# Minibinder variants against Can f 1

The target is the major allergen Can f 1.

Target sequence: MKTLLLTIGFSLIAILQAQDTPALGKDTVAVSGKWYLKAMTADQEVPEKPDSVTPMILKAQKGGNLEAKITMLTNGQCQNITVVLHKTSEPGKYTAYEGQRVVFIQPSPVRDHYILYCEGELHGRQIRMAKLLGRDPEQSQEALEDFREFSRAKGLNQEILELAQSETCSPGGQ

Starting binder sequence: SSPAERALRRRLRALVREVHAKHGLSDDLAEIFIDRIVNNPDIDAEELEELIRKLEDATADEARHAMAAVIYQLG

A model of the two together, with the target as the first chain:
């Protein structure tokens, strides 16, 4: 009787502690810098996957907004494109495109990786997406596995789209 | 926004739709690009002018790749 009650009590505590996910905001300085888009998935069909993607630069602004700079590569030439993620009162939660998209930024448990979870309207449809960002151009199988588990928990497509990296149009490489 | 900037957005929107029609890109590709880029006030006149220039001379494969890469990064 005592042993069973102790076992049940210990198991319940462990279950509660395992479910206590930190709802920590992101240090906007920590997310700053160069990121490679490693993988993506969504709850609906997405456009045809590109052959490769270029790095993204995230930059913390005064006041807590994030500037996202990407590069469009056309015929060997580079074009920078700037988008602003507007902070909300909720840490790690941003809005983009005049509030059409909500973006949640959180670290992966795997070092040097972040997950962007995007919700909202995209041309008349409600689309949820998850994106895996990494500091290193090489794939991390640990980060991909964590991303797959995250995507499963969110009910996203389990066929994860892995993206090839292009260093053409890296900063300073015009 | 200025009248010049609005004119650039109208021109870029028309160009994206022309590229879509000419090259048989998916409807989602063109319309998402319009929503995320053409309609985005964070993108200034210099960026709009450069986008117009890049897309005016693009081949089908160049346009598809460039637009898809942008949407995957910004969607």
């Amino acid at each position: 009787m005592k042993t069973l009650l102790l076992t049940i009590g210990f198991s319940l505590i462990a279950i509660l502690q395992a479910q206590d996910t930190p709802a920590l905001g992101k240090d906007t300085v920590a997310v700053s810098g160069k990121w490679y888009l490693k993988a993506m998935t969504a709850d609906q069909e997405v456009p045809e996957k590109p052959d490769s993607v270029t790095p993204m630069i995230l930059k913390a602004q005064k006041g807590g907004n994030l500037e996202a700079k990407i590069t469009m590569l056309t015929n060997g030439q580079c074009q920078n494109i700037t988008v602003v993620l507007h902070k909300t009162s909720e840490p790690g939660k941003y809005t983009a495109y005049e509030g059409q998209r909500v973006v949640f930024i959180q670290p992966s448990p795997v070092r040097d990786h972040y997950i962007l979870y995007c919700e909202g309207e995209l041309h008349g449809r409600q689309i949820r997406m998850a994106k895996l960002l990494g500091r290193d151009p090489e794939q991390s199988q640990e980060a991909l596995e964590d991303f797959r588990e995250f995507s499963r928990a969110k009910g996203l497509n389990q066929e994860i789209l892995e993206l090839a990296q292009s260093e053409t149009c890296s900063p300073g490489g015009q | 926004s200025s009248p010049a900037e609005r004119a650039l957005r109208r021109r870029l929107r028309a160009l994206v739709r022309e590229v879509h029609a000419k090259h048989g890109l998916s409807d989602d590709l063109a319309e998402i690009f319009i929503d995320r880029i053409v309609n985005n006030p964070d993108i200034d006149a210099e960026e709009l002018e450069e986008l117009i220039r890049k897309l005016e001379d693009a081949t089908a494969d160049e346009a598809r790749h460039a637009m898809a890469a942008v949407i995957y990064q910004l969607g």

All structures and binding effects here are computational predictions, not experimental measurements.

## 1. Position 73

Arginine in place of the binder's Gln73 is predicted to leave the starting design far less able to bind. Gln73, on helix 4, lies against the target's Val53 and Ile70 and hydrogen-bonds to its Thr54 backbone. The variant has no reliable bound model, perhaps because a longer, charged side chain suits these nonpolar neighbours poorly. The starting design remains the current lead.

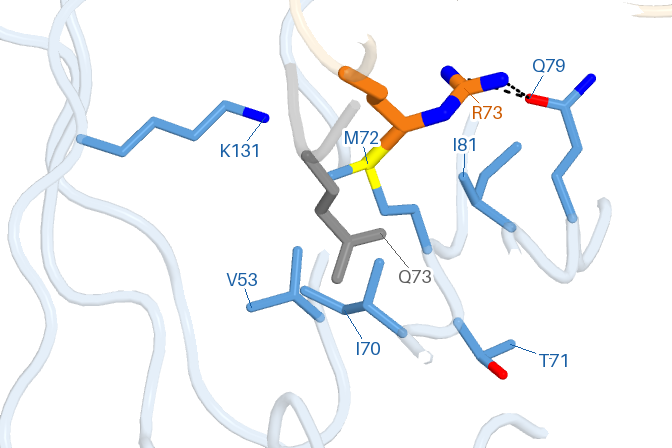
Arginine (orange) in place of binder Gln73 (gray), with target residues including Val53, Ile70 and Lys131 in blue. These views use one predicted model apiece and draw its polar contacts as dashes; the discussion ignores those that don't recur across predictions.

## 2. Position 72

With phenylalanine in place of binder Tyr72, the variant is predicted to underperform the current lead badly. Tyr72 nestles among target residues including Met40, Pro50 and Leu161, and hydrogen-bonds to the target backbone at Pro47 and Lys49. Phenylalanine keeps the ring yet yields no convincing complex, suggesting that the hydroxyl anchors this loop.

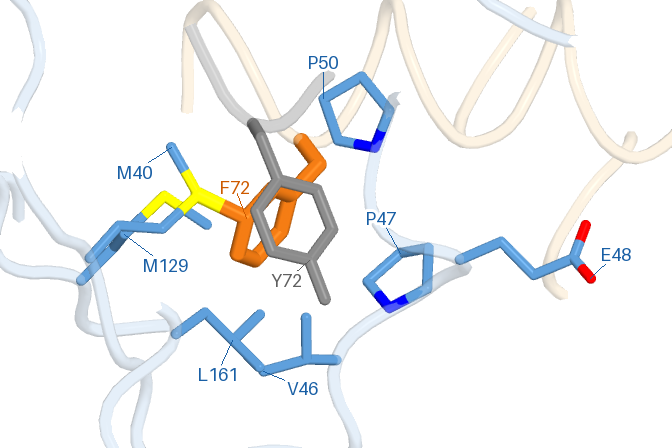
Phenylalanine in place of binder Tyr72, with target Met40, Pro47 and Pro50.

## 3. Positions 36 and 62

With phenylalanine in place of binder Arg36 and leucine in place of Glu62, predicted affinity goes down. Arg36 sits near the target's like-charged Arg101, but also touches its Tyr97 and Leu122 and hydrogen-bonds to its Glu121 backbone. Phenylalanine keeps only the Tyr97 contact, while leucine, like glutamate, touches target Asn75. The losses at 36 may be responsible, though neither mutation is isolated.

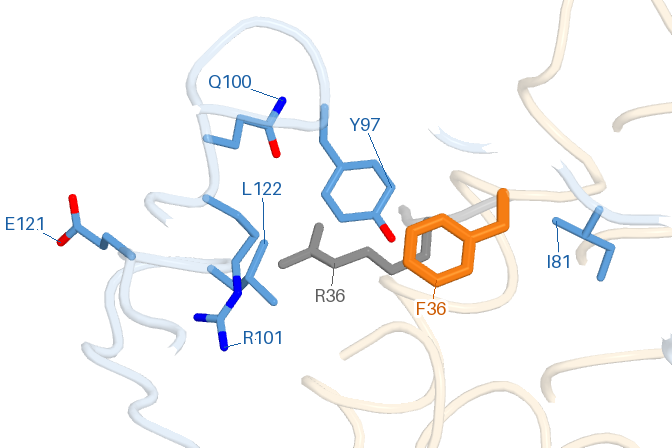
Phenylalanine in place of binder Arg36, with target Tyr97, Arg101 and Glu121.

## 4. Position 28

Glutamine in place of binder Asp28 is expected to roughly keep the current lead's affinity. A salt bridge to target Arg125 gives way to contacts with target Pro47 and His123, apparently an even trade. The mutation is not carried forward.

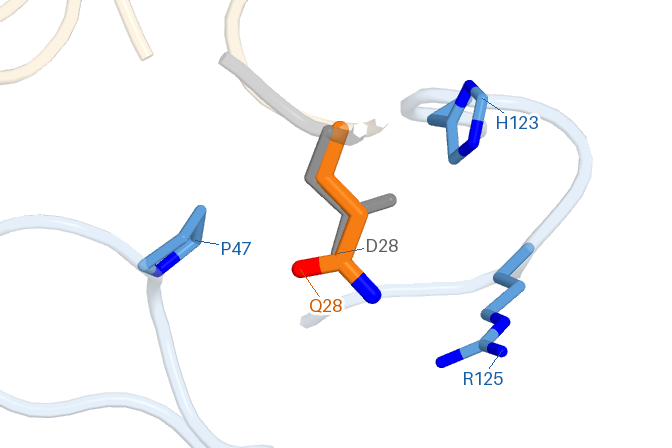
Glutamine in place of binder Asp28, with target Pro47, His123 and Arg125.

## 5. Positions 37 and 69

With arginine in place of binder Ile37 and glycine in place of Ala69, affinity is estimated to be far lower than the current lead's. The original residues touch target Ile81 and Pro50, respectively, and the variant cannot be placed reliably. Charge beside a hydrophobic residue, glycine's tendency to loosen helices, or both could explain this.

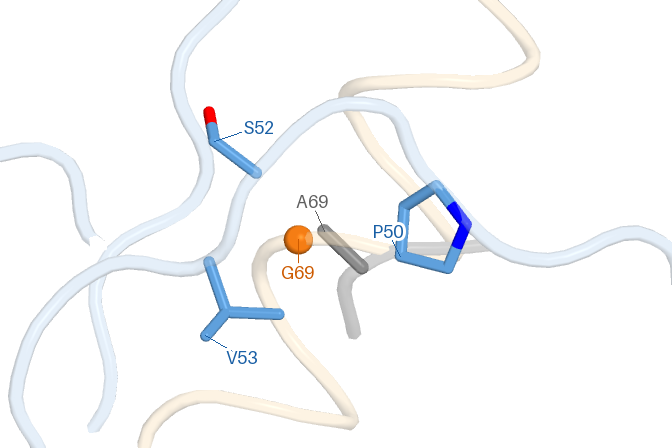
Glycine in place of binder Ala69, overlaid on the earlier design's pose, with target Pro50, Ser52 and Val53.

## 6. Position 33

With isoleucine in place of binder Phe33, modelled recognition of the target is much poorer. Phe33 reaches from helix 2 to target Met72, and sulfur pairs well with aromatic rings. No dependable binding arrangement emerges with isoleucine, whose shorter, branched shape may fail to fill that space.

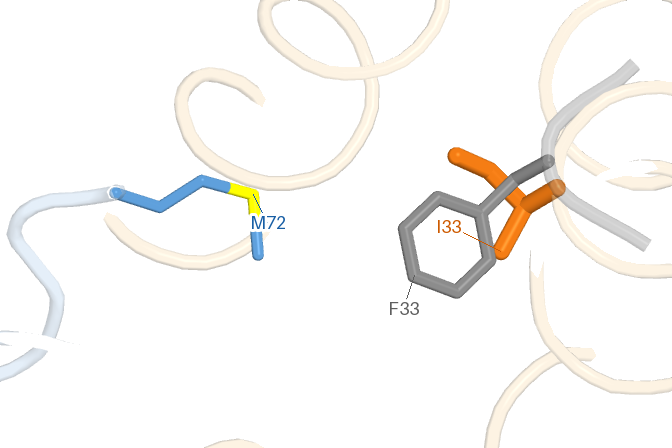
Isoleucine in place of binder Phe33, with target Met72.

## 7. Positions 64 and 69

Lysine in place of Arg64 and tryptophan in place of Ala69 are predicted to leave the binder about as able to bind. Lysine gives up arginine's salt bridge to target Glu48, and binder His65 loses its hold on target Asp51. Tryptophan exchanges alanine's contact with target Pro50 for the strand from Ile70 to Met72. Gains and losses may cancel, and neither mutation is kept.

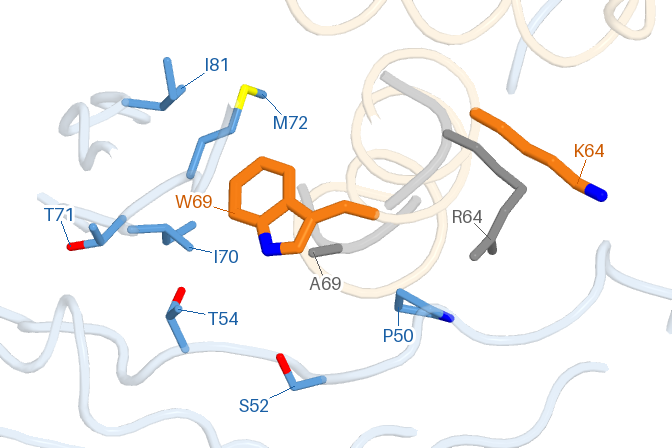
Tryptophan in place of binder Ala69 and lysine in place of Arg64, with target Pro50, Ile70 and Met72.

## 8. Positions 31, 50 and 54

A binder with glutamine in place of Glu31, alanine in place of Glu50 and valine in place of Lys54 is predicted to outperform the current lead. Positions 31 and 50 still touch target His123 and Gln79, respectively. On helix 3, lysine meets target Thr74 and Gln77, whereas valine meets Thr74 and Met72. Elsewhere, binder Leu74 gains target Ala68, and binder Asp28 loses its salt bridge.

A nonpolar side chain plausibly suits the methionine better, but the credit cannot be divided among the mutations. All three are carried forward in the new current lead.

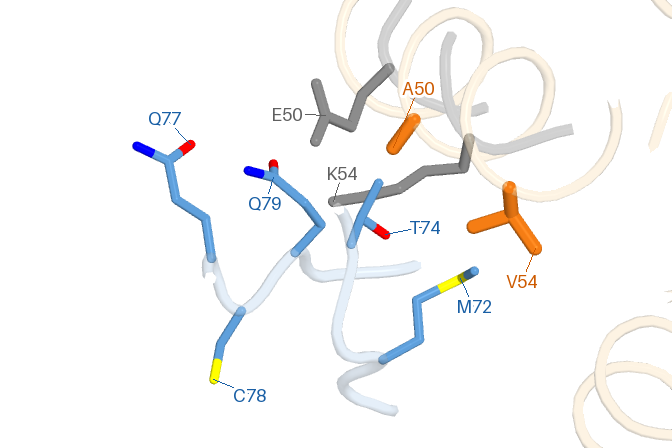
Valine in place of binder Lys54 and alanine in place of Glu50, with target Met72, Thr74 and Gln79.

## 9. Position 74

With phenylalanine in place of binder Leu74, computed affinity falls. Leucine sits among the target's Ala68, Ile70, Ile81 and Val83, all nonpolar strand residues. Phenylalanine keeps these, reaches target Met56 and Lys69, and hydrogen-bonds through its backbone to target Tyr97. However, binder Leu29 loses target Pro47, and binder Arg64 loses a salt bridge to target Asp51. The larger ring may fit only by disturbing the wider interface.

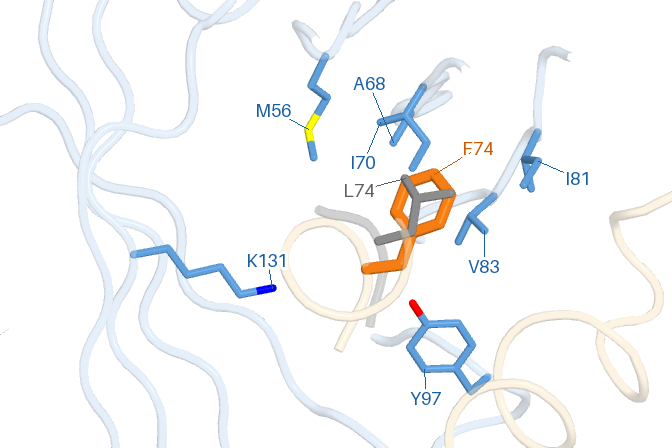
Phenylalanine in place of binder Leu74, with target Met56, Ala68, Ile70 and Val83.

## 10. Positions 32, 36 and 55

With tyrosine in place of Ile32, histidine in place of Arg36 and alanine in place of Leu55, the binder is expected to lose much of its affinity. Tyrosine keeps isoleucine's contacts with target Pro47 and Leu122. Histidine touches target Arg101 but lacks arginine's hydrogen bond to the target's Glu121 backbone. Neither residue at 55 consistently touches the target. These modest contact changes do not explain so large a drop.

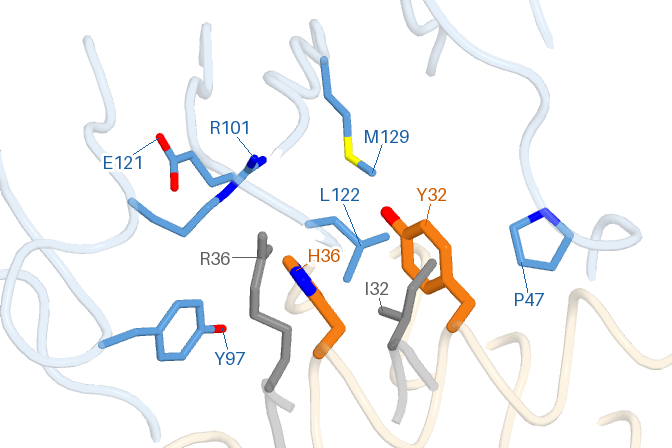
Tyrosine in place of binder Ile32 and histidine in place of Arg36, with target Pro47, Arg101 and Leu122.

## 11. Position 36

With histidine in place of binder Arg36 alone, affinity is estimated to be close to the current lead's. The bond to target Glu121 goes, but histidine hydrogen-bonds to target Arg101, touches target Leu122 and probably eases charge repulsion. This mutation by itself therefore does not account for variant 10. The current lead keeps arginine.

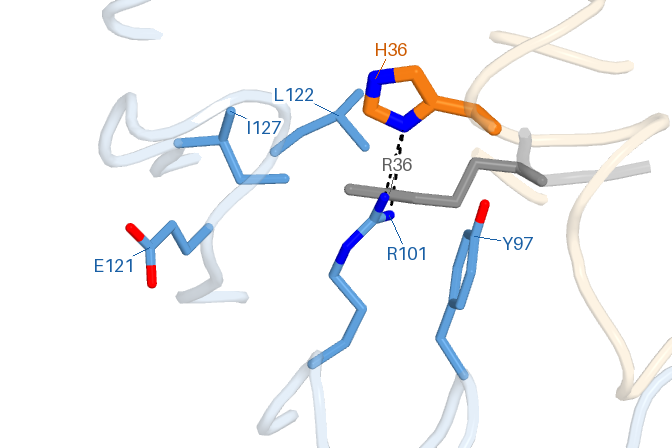
Histidine in place of binder Arg36, with target Arg101, Glu121 and Leu122.

## 12. Position 74

With tyrosine in place of binder Leu74, predicted recognition is far poorer. The binder shifts, and residue 74 leaves its hydrophobic cluster for target Leu4. Contacts with target Leu122, His123 and Asp51 are also lost. Together with variant 9, this suggests that the site disfavors aromatic bulk, especially when it carries a polar hydroxyl.

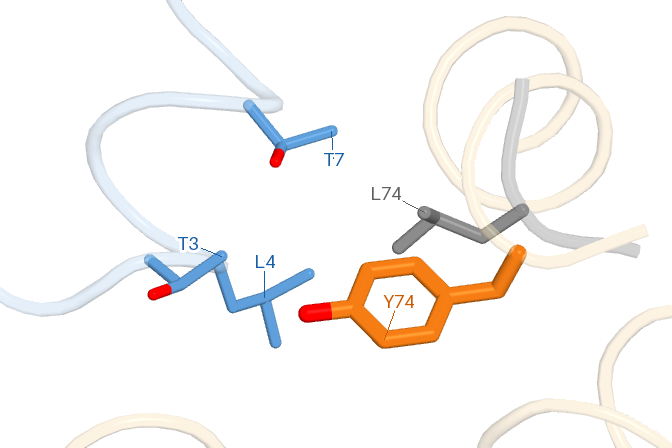
Tyrosine in place of binder Leu74, with the old binder overlaid on the new pose beside target Thr3, Leu4 and Thr7.

## 13. Positions 32 and 54

Tyrosine in place of Ile32 and isoleucine in place of Val54 are predicted to leave the binder better able to bind. Tyrosine adds target Val46 to the Pro47 and Leu122 contacts, while isoleucine adds target Gln79 and Ile81 to Met72 and Thr74. Either larger side chain may help by covering more surface, and both enter the current lead.

Since Tyr32 is tolerated here and His36 in variant 11, suspicion for variant 10 falls on losing Leu55, which may support the binder's fold, or on the combination itself.

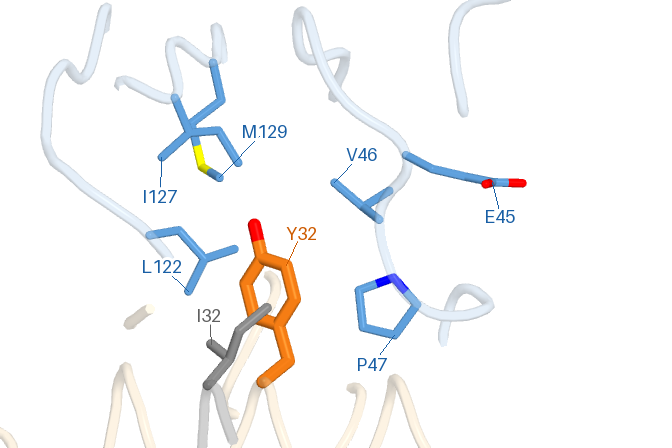
Tyrosine in place of binder Ile32, with target Val46, Pro47 and Leu122.

## 14. Position 71

With threonine in place of binder Ile71, the variant is predicted to roughly match the current lead. Isoleucine only grazes target Lys131 and threonine makes no lasting contact, so little seems to be at stake. Ile71 stays.

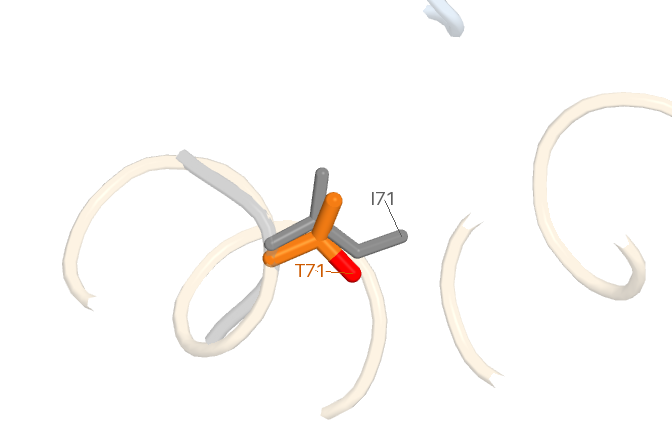
Threonine in place of binder Ile71, with no target residue near enough to show.

## 15. Position 47

With serine in place of binder Glu47, predicted affinity goes up. Glutamate rests against target Ile81 and Thr82, whereas serine keeps the Ile81 contact and hydrogen-bonds to the Thr82 backbone. Binder Asp42 also gains a backbone-to-backbone hydrogen bond with target Val84 and a hydrogen bond to target His86. The smaller side chain may let this region settle against the target's strand. The mutation is kept.

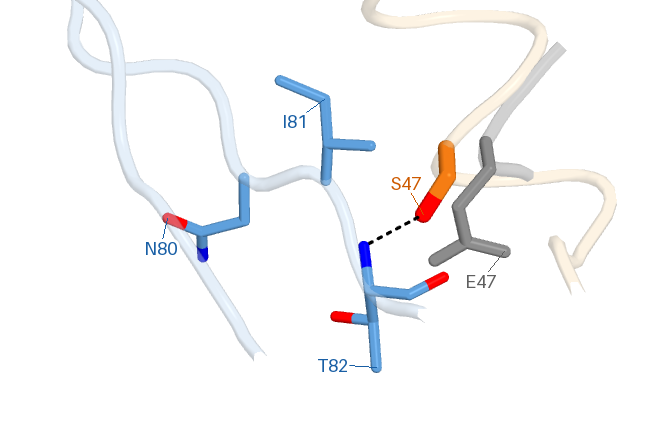
Serine in place of binder Glu47, with target Asn80, Ile81 and Thr82.

## The final design

Variant 15 is the best overall and is predicted to bind far better than the start. It carries the new residues Gln31, Tyr32, Ser47, Ala50 and Ile54.

Final sequence: SSPAERALRRRLRALVREVHAKHGLSDDLAQYFIDRIVNNPDIDAESLEALIRILEDATADEARHAMAAVIYQLG

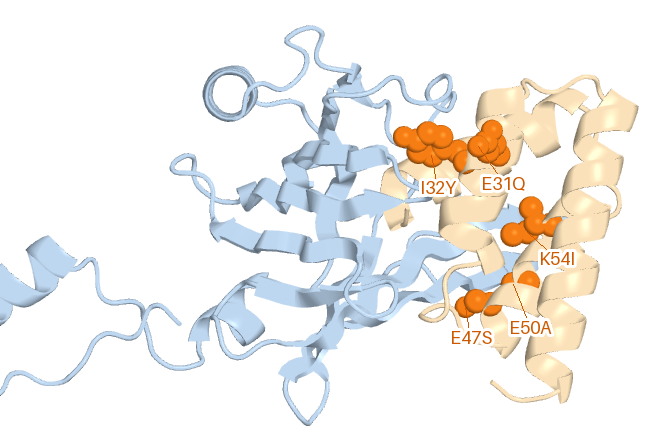
The final complex, with the target pale blue, the binder pale orange and side chains that differ from the start as orange spheres.

## What Can f 1 wants from a binder

On binder helix 4, the predictions favor tyrosine at 72 to hydrogen-bond with the target's loop backbone, glutamine at 73 to reach its Thr54 backbone, and leucine at 74 to fit its nonpolar strands. On helix 2, they favor keeping Phe33 and accept arginine or histidine at 36.

On binder helix 3, they favor a small hydrogen-bonding serine at 47 and an aliphatic residue at 54, beside target Met72. Support for the latter, as for binder Gln31, Tyr32 and Ala50, comes only from combined mutations. Binder positions 28 and 71 tolerate the polar replacements tried.

The predictions argue against removing the binder's Tyr72 hydroxyl, or placing arginine at 73, isoleucine at 33 or an aromatic ring at 74. Binder Phe36 with Leu62, Arg37 with Gly69, and Ala55 with Tyr32 and His36 are also disfavored, though only as sets.